# Side-chain replacements in an antibody Fv modelled against a ferredoxin

The binder, an antibody Fv, covers a largely nonpolar surface of the ferredoxin from Pseudoramibacter alactolyticus, formed by two short helices, the cysteine-containing loops beside them and the C-terminal strand. All structures and effects on binding described here are computed estimates, presumably reasonable but not measured.

Target sequence: MPITNGPLPMFRERKRKDNQSHDSKRRKKQMAKAKADTDLCKGCRLCVGVCPVKAIEPLTEVNKKGYEIIRIDEEACIGCGQCYVMCPDYVFTVE

Starting design: VH: EVKLVESGGGLVKPGGSLKLSCAASGFTFSTSAMSWIRQTPEKRLEWVATILSSPSVTYYPDSVKGRFTISKDNARNTLYLQMSSLRSGDTALYYCTRLERGRIGIIVWGQGTTVTVSS VL: DVLMTQTPLSLPVSLGDQASISCRSSQSSPNDGSSKLVEWYLQKPGQSPKLLIYKASNRASGVPDRFSGSGSGTDFTLKISRVEAEDLGVYYCFQVYMVGRTFGSGTKLEIK

Computed backbone of the complex, before any changes:
């Protein structure tokens, strides 16, 4: 379950759906998200299994060293850092 | 050898503030995620804060959110916990811990520093 | 926040007995891998906690094979097949769920 956007996570209560406020600016600031340096990936897939929101998709595309890589669905990602902790090859940062 | 040494604990009155430090060595500090975990007098363990490799990525339970701030100084290899609006329920032994990349579980704990919140 | 309900709170045993400790999480993750981010720690008197089990069932380095962990979803168990004196202390379960981290209340393993 992403904490996404309706009244839940990203934008405004009374204002709407219609105005800018301190809460609206806070909601507009992008949450921390995982980023992947896929050139470091060795295809172990541990990150796919650990992501609590299933934001990490294994791909058949390979990097320069011939390893199958992954892609992160940044809209689904909640910035929890589990992929960062799990990955033995330092593929992920969270920012 | 990985080593974590906490300091800065003490006696403080309710409503007061205190800043804990954790001196770290034996690993690459700047790329490490770290946490503070506390143990109450009743021996319960409670997670208090986590900071990821990026210092701007921090997480807190609701019980301390808004009152505690975790931070780190990569140049000094030091983790901090700034505590404010302290309550008697914050009385605990505060451990500095490391979340080692590529591994699961908290393998390295400091010895802890004691915070006592009392009138 | 997730609650980890740990039972029993006290577990008196004789040496050589089998011991079993249970933890139940208030939340189940939709991803099987992340639902098993459950760990077990032993804290002996005067010491920091030490990791015994990670990912619900994997023994940490140096942990004897008389310790075993199992479980999935919301229900997790630690078993000690033959309790030895060095096993006495307080056991804690721990779960990482989303961005949160929660310990169980602890189980004191002690001689009858």
């Amino acid at each position: 379950m992403p904490i996404t956007n309706g009244p839940l996570p990203m934008f405004r209560e009374r204002k709407r759906k219609d105005n800018q406020s301190h809460d609206s600016k806070r909601r507009k600031k992008q949450m921390a998200k995982a980023k992947a340096d896929t050139d470091l990936c060795k295809g172990c897939r541990l990150c796919v299994g650990v992501c609590p929101v299933k934001a990490i998709e294994p791909l058949t595309e390979v990097n320069k060293k011939g390893y199958e890589i992954i892609r992160i669905d940044e809209e689904a990602c909640i910035g929890c850092g589990q992929c960062y902790v799990m990955c033995p090859d330092y593929v992920f940062t969270v920012e | 050898e990985v080593k974590l040494v906490e300091s800065g604990g003490g006696l403080v009155k309710p409503g007061g503030s205190l800043k804990l430090s954790c001196a770290a060595s034996g690993f690459t500090f700047s790329t490490s995620a770290m946490s503070w975990i506390r143990q109450t007098p009743e021996k319960r363990l409670e997670w208090v804060a986590t900071i990821l490799s990026s210092p701007s990525v921090t997480y807190y339970p609701d019980s301390v959110k808004g009152r505690f701030t975790i931070s780190k100084d990569n140049a000094r290899n030091t983790l901090y916990l700034q505590m404010s609006s302290l309550r008697s329920g914050d009385t605990a032994l505060y451990y500095c811990t490391r979340l080692e990349r590529g591994r699961i579980g908290i393998i390295v704990w400091g010895q802890g520093t004691t915070v006592t919140v009392s009138s | 926040d997730v609650l980890m309900t740990q039972t029993p709170l006290s577990l008196p045993v004789s040496l050589g007995d089998q011991a079993s400790i249970s933890c139940r999480s208030s939340q189940s993750s939709p991803n099987d891998g992340s639902s098993k981010l459950v760990e077990w720690y032993l804290q002996k008197p005067g010491q920091s906690p030490k990791l015994l089990i990670y990912k619900a069932s994997n023994r940490a380095s140096g942990v004897p094979d008389r310790f075993s962990g199992s479980g999935s979803g919301t229900d997790f168990t630690l078993k000690i097949s033959r309790v030895e004196a060095e096993d006495l202390g307080v056991y804690y379960c721990f779960q990482v769920y989303m961005v949160g981290r929660t310990f169980g209340s602890g189980t004191k393993l002690e001689i009858k």

Binder residues carry the prefix H: (heavy chain) or L: (light chain), and target residues have none. Numbering runs sequentially along each chain. Initially, the heavy chain lies over Y84, V85, Y90 and V94, and the light chain over V48 to K54 and the region around C80. Each mutant is made from, and compared with, the best design so far, called the baseline.

(1) Replacing R with G at position H:103 and changing M to I at position L:98 is predicted to strengthen binding greatly. In CDR-H3, the arginine only grazes V85, whereas the glycine forms a backbone-to-backbone hydrogen bond with it, perhaps because the loop can now approach more closely. In CDR-L3, the isoleucine keeps methionine's contact with P52 but gives up V53 and I78. Elsewhere, H:L52 and H:S53 gain contacts with Y84, while L:N31 loses its hydrogen bond to V48. Neither replacement can be credited alone, and both enter the baseline.

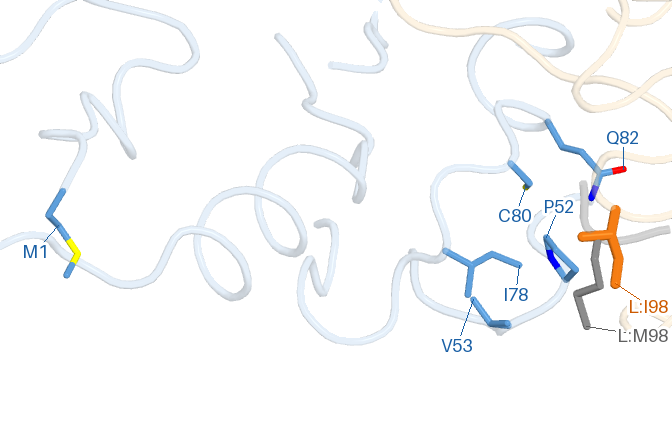
M to I at position L:98, with the old side chain gray, the new one orange and target residues, including P52, V53 and I78, blue. In every panel, a dashed line is a polar contact in that particular model; a bond that most other predictions lack is treated as absent in the text.

(2) R to H at position H:101 is expected to reduce affinity sharply. In the baseline, this CDR-H3 arginine hydrogen-bonds to Y84 and lies against both Y84 and Y90. The mutant cannot be placed reliably on the target. Histidine probably lacks the reach to serve both tyrosines, and arginine stays.

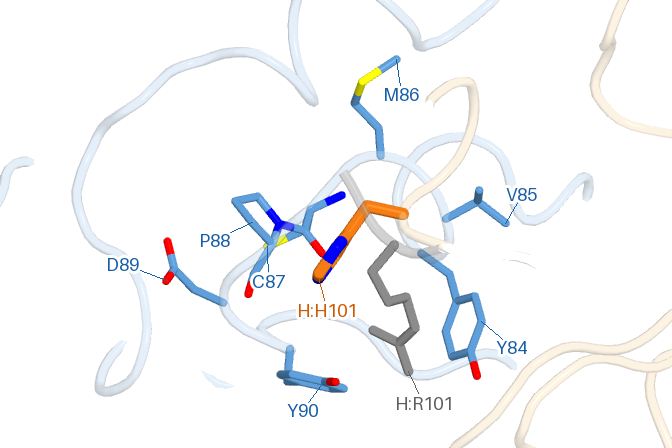
R to H at position H:101, overlaid on the baseline pose near Y84 and Y90.

(3) S to T at position H:53, with R to Q at position H:101, is predicted to weaken binding severely. The CDR-H2 serine rests against Y84 and makes a backbone hydrogen bond to it, so both replacements affect partners of the same tyrosine. No dependable pose emerges, their effects cannot be separated, and neither is kept.

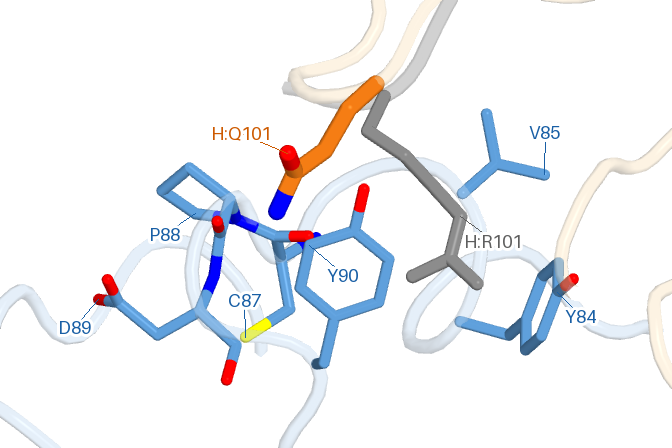
R to Q at position H:101, superimposed on the baseline pose beside Y84 and Y90.

(4) For S to T at position H:53 with P to W at position L:30, a large reduction in affinity is expected. The threonine still touches Y84 but lacks the backbone hydrogen bond. In CDR-L1, tryptophan meets P52 as proline does. The binder shifts, and L:Y97 gains a backbone hydrogen bond to Q82. Added bulk at either site may cause the displacement, and the baseline stands.

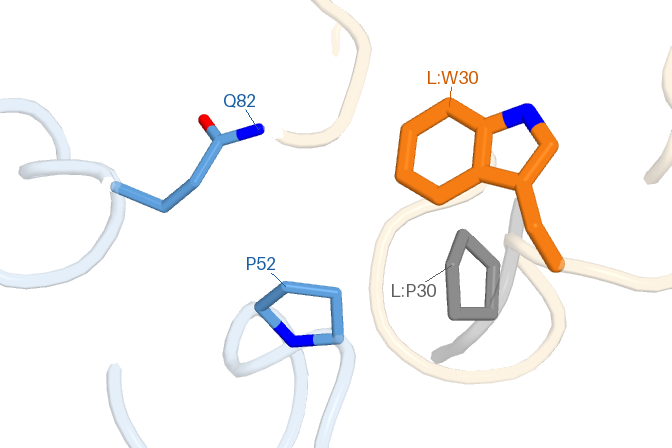
P to W at position L:30 near P52 and Q82, with the earlier binder overlaid on the new pose.

(5) R to L at position H:101 is predicted to weaken binding greatly. The mutant has no well-defined placement and is discarded. Leucine is shorter than arginine and cannot offer Y84 a side-chain hydrogen bond, which suggests that hydrophobicity alone does not satisfy the tyrosine pair.

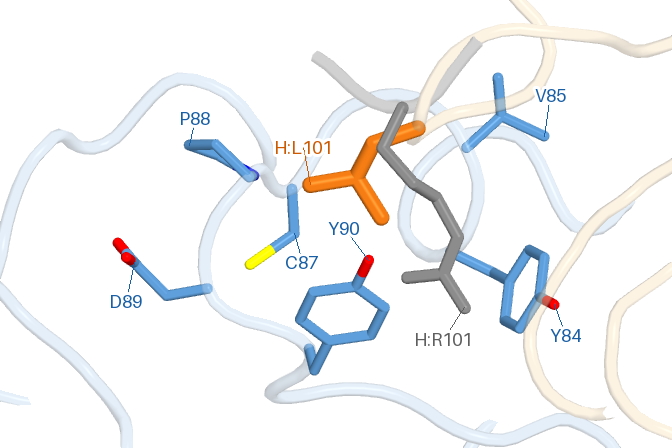
R to L at position H:101, placed on the baseline pose with Y84, P88 and Y90.

(6) S to Y at position L:29 is expected to enhance affinity. This CDR-L1 serine has no lasting contact with the target. Tyrosine reaches V50 and P52, lies against both and hydrogen-bonds to the V50 backbone. Nearby, L:N31 recovers its bond to the V48 backbone and gains contact with G49. A ring tipped with a hydroxyl seems well matched to nonpolar side chains beside exposed backbone. This mutant becomes the baseline.

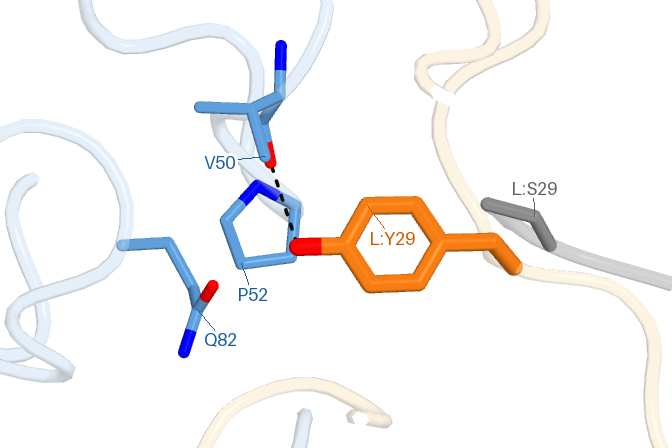
S to Y at position L:29, with V50, P52 and Q82.

(7) With G to D at position H:103, predicted binding is much weaker. Aspartate preserves the backbone hydrogen bond with V85 and adds contact with V85 and M86, but the binder moves. A carboxylate is probably costly to strip of water against these nonpolar residues, and there may be little room for a side chain. Glycine is retained.

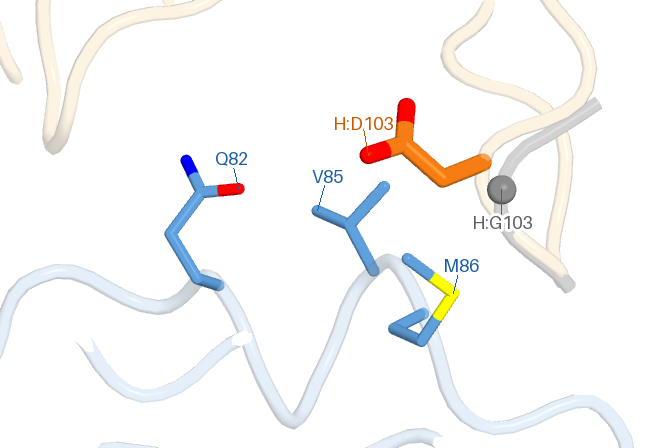
G to D at position H:103, with Q82, V85 and M86.

(8) S to D at position H:56, together with G to T at position H:102, is expected to reduce affinity substantially. The CDR-H2 serine has no regular target partner, while the CDR-H3 glycine bonds to V85 backbone to backbone. A branched threonine could disturb that close approach, although the mutant gives no reliable pose in which to check. Both replacements are dropped.

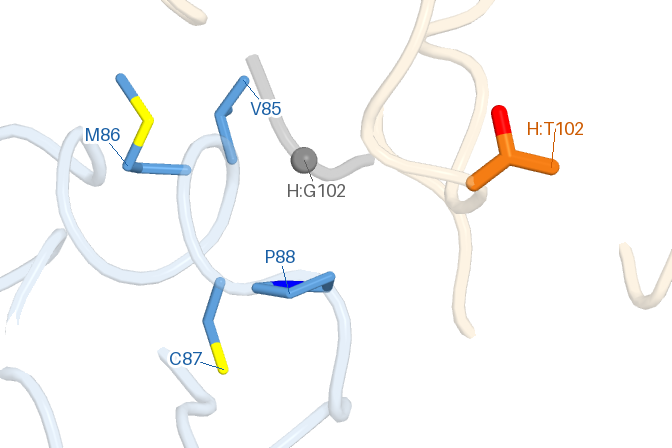
G to T at position H:102, overlaid on the baseline pose beside V85 to P88.

(9) Combining G to D at position H:102 with L to F at position L:37 is predicted to weaken binding markedly. Aspartate keeps the V85 backbone bond and touches P88. In CDR-L1, phenylalanine adds Q82 and M86 to leucine's contact with V50. However, the hydrogen bonds from H:S53 to Y84 and L:N31 to V48 disappear, as does the packing of L:Y29 against V50. The larger side chains appear to gain contacts at the expense of existing ones, and neither is adopted.

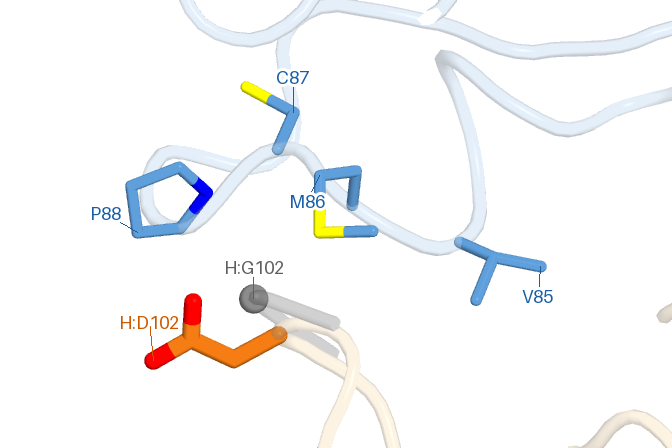
G to D at position H:102, with V85, M86, C87 and P88.

(10) R to F at position H:101 and Y to F at position L:29 together bring a steep fall in expected affinity. H:F101 still lies against Y84 and Y90 but makes no hydrogen bond to Y84. L:F29, lacking the hydroxyl, holds neither V50 nor P52. The polar tips may matter at both sites, though this pair cannot apportion the loss. The baseline is unchanged.

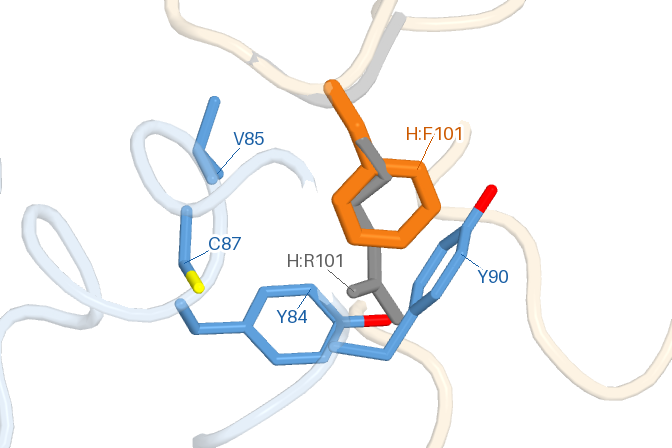
R to F at position H:101, with Y84, V85, C87 and Y90.

(11) S to T at position L:35, with G to S at position L:100, is predicted to weaken binding. The CDR-L1 threonine stays against V50 and adds hydrogen bonding to the G49 backbone, while position L:100 in CDR-L3 remains out of steady contact. L:D32 gains a salt bridge to K54, and L:S34 a hydrogen bond to it, but L:Y29 loses its hold on V50 and P52. That loss may outweigh the new polar contacts. The pair is not carried forward.

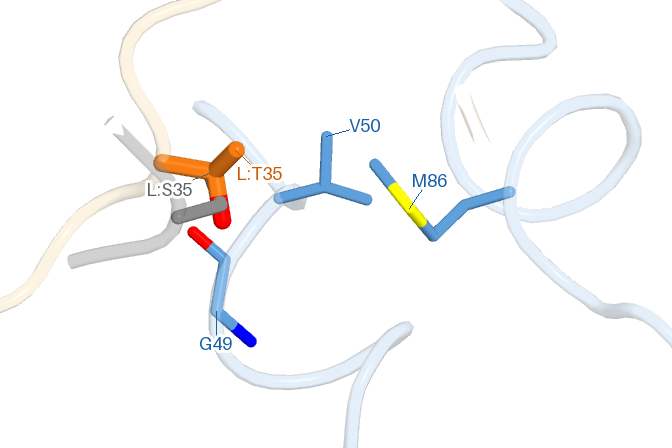
S to T at position L:35, with G49, V50 and M86.

(12) S to F at position H:53 plus G to M at position H:102 is expected to reduce affinity greatly. Both original residues are small and use their backbones to bond to the helix bearing Y84 and V85. Large side chains plausibly obstruct this approach, but the mutant's placement is too uncertain to show how. It is set aside.

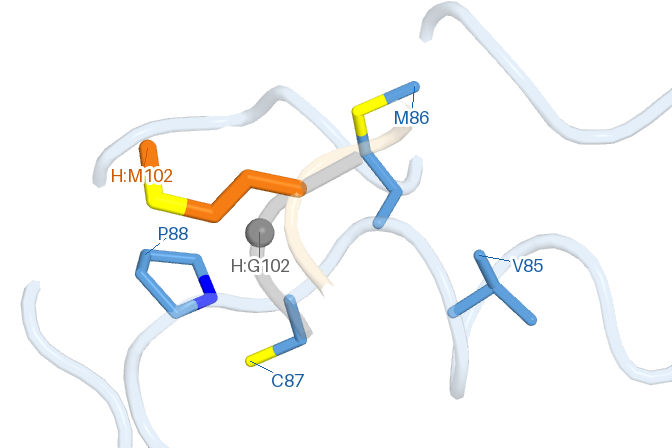
G to M at position H:102, with V85, M86, C87 and P88.

(13) After S to F at position H:32, binding is predicted to be weaker. Either residue at this CDR-H1 site only brushes Y84. Backbone hydrogen bonds are gained from H:A33 to Y84 and from L:S34 to G49, so the contacts do not explain the decline. Serine remains.

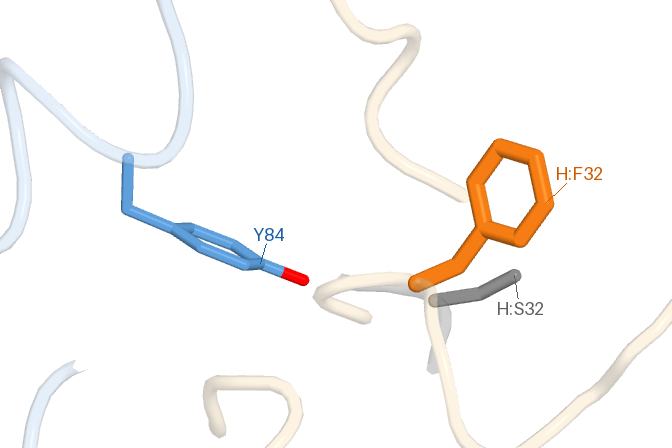
S to F at position H:32, with Y84.

(14) T to I at position H:58, with Y to I at position L:29, is expected to reduce affinity sharply. Position H:58 in CDR-H2 makes no persistent contact before or after. L:I29 loses the tyrosine's contacts, and the binder shifts, parting L:P30 from P52 and breaking the bonds of L:N31 to V48 and G49. New contacts with G79, Q82 and Y84 apparently do not compensate for the loosened CDR-L1, and the baseline holds.

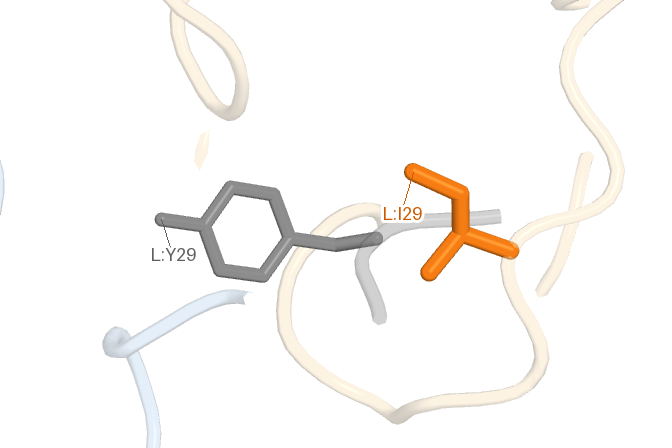
Y to I at position L:29, with the earlier binder overlaid on the new pose and no target residue near enough to draw.

(15) L to D at position L:37 and Y to F at position L:97 are together predicted to weaken binding considerably. Leucine rests on V50, whereas aspartate leaves it and only skims Q82. Neither aromatic residue at L:97 in CDR-L3 engages the target steadily. Exchanging a nonpolar contact for a charge is the likelier cause, though it is not isolated. Neither replacement is retained.

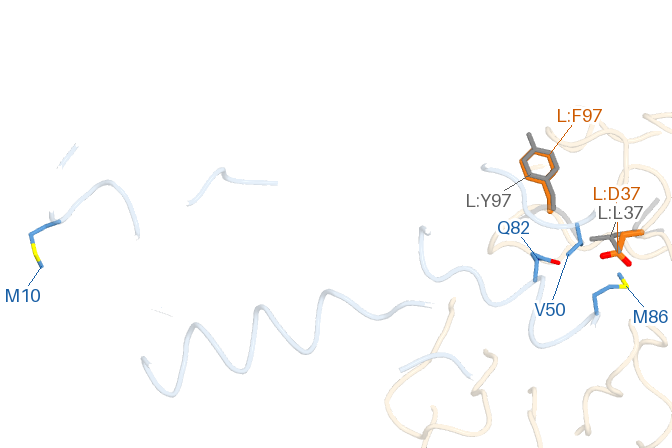
L to D at position L:37 and Y to F at position L:97, with V50, Q82 and M86.

(16) For E to W at position H:100 with N to F at position L:31, expected affinity is far lower. The CDR-H3 glutamate has only marginal contact with V85, but the CDR-L1 asparagine hydrogen-bonds to the backbones of V48, G49 and C51. A phenyl ring cannot supply those bonds, and tryptophan may crowd CDR-H3. Without a trustworthy pose, both explanations remain tentative. The mutant is dropped.

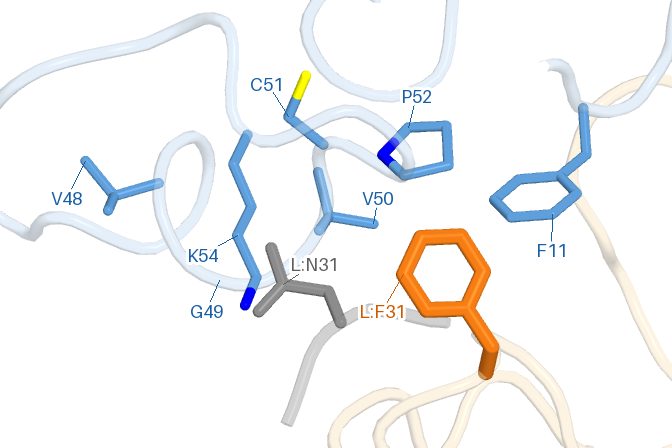
N to F at position L:31, superimposed on the baseline pose near V48, G49, C51 and K54.

(17) Y to V at position L:29 is predicted to weaken binding. Valine loses the V50 backbone hydrogen bond and the packing against V50 and P52, although L:L37 gains contact with M86. Serine, phenylalanine and isoleucine also fail to engage here, suggesting that the site needs both length and a hydroxyl. Tyrosine is kept.

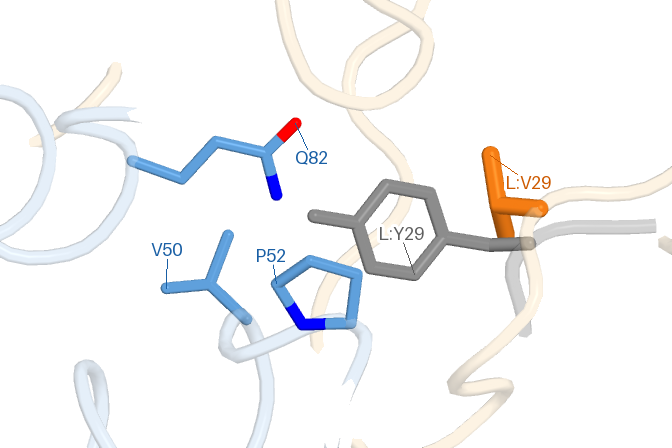
Y to V at position L:29, with V50, P52 and Q82.

The best design overall is mutant 6, which carries R to G at position H:103, M to I at position L:98 and S to Y at position L:29. Its interface is modelled with confidence, and it is predicted to bind much more strongly than the starting design.

Final design: VH: EVKLVESGGGLVKPGGSLKLSCAASGFTFSTSAMSWIRQTPEKRLEWVATILSSPSVTYYPDSVKGRFTISKDNARNTLYLQMSSLRSGDTALYYCTRLERGGIGIIVWGQGTTVTVSS VL: DVLMTQTPLSLPVSLGDQASISCRSSQSYPNDGSSKLVEWYLQKPGQSPKLLIYKASNRASGVPDRFSGSGSGTDFTLKISRVEAEDLGVYYCFQVYIVGRTFGSGTKLEIK

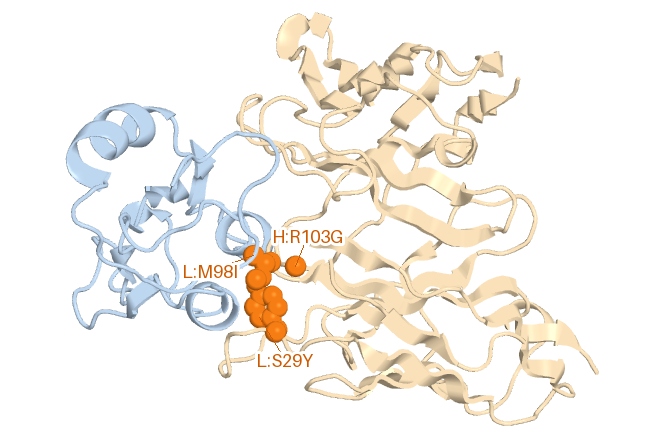
The whole final complex, with the target pale blue, the binder pale orange and side chains that differ from the start as orange spheres.

On the heavy chain, the predictions favor a long, hydrogen-bonding arginine at H:101 against Y84 and Y90. They also favor glycines at H:102 and H:103, whose backbones meet V85, and a small serine at H:53 beside Y84, although the evidence for H:102 and H:53 comes only from paired replacements. H:L52 and H:V57 cover V94, and H:Y59 bonds to the G79 and C80 backbones, but these positions are untested.

On the light chain, the predictions favor tyrosine at L:29, which combines packing against V50 and P52 with a hydrogen bond to the target backbone. Paired replacements also support an amide at L:31 for the backbone from V48 to C51, and aliphatic side chains at L:37 and L:98. The changes to avoid are bulk or charge where the binder's backbone approaches the target, and removal of the polar tips at H:101 and L:29. Added contacts alone are a poor guide to predicted affinity, particularly when they displace those already holding these two patches.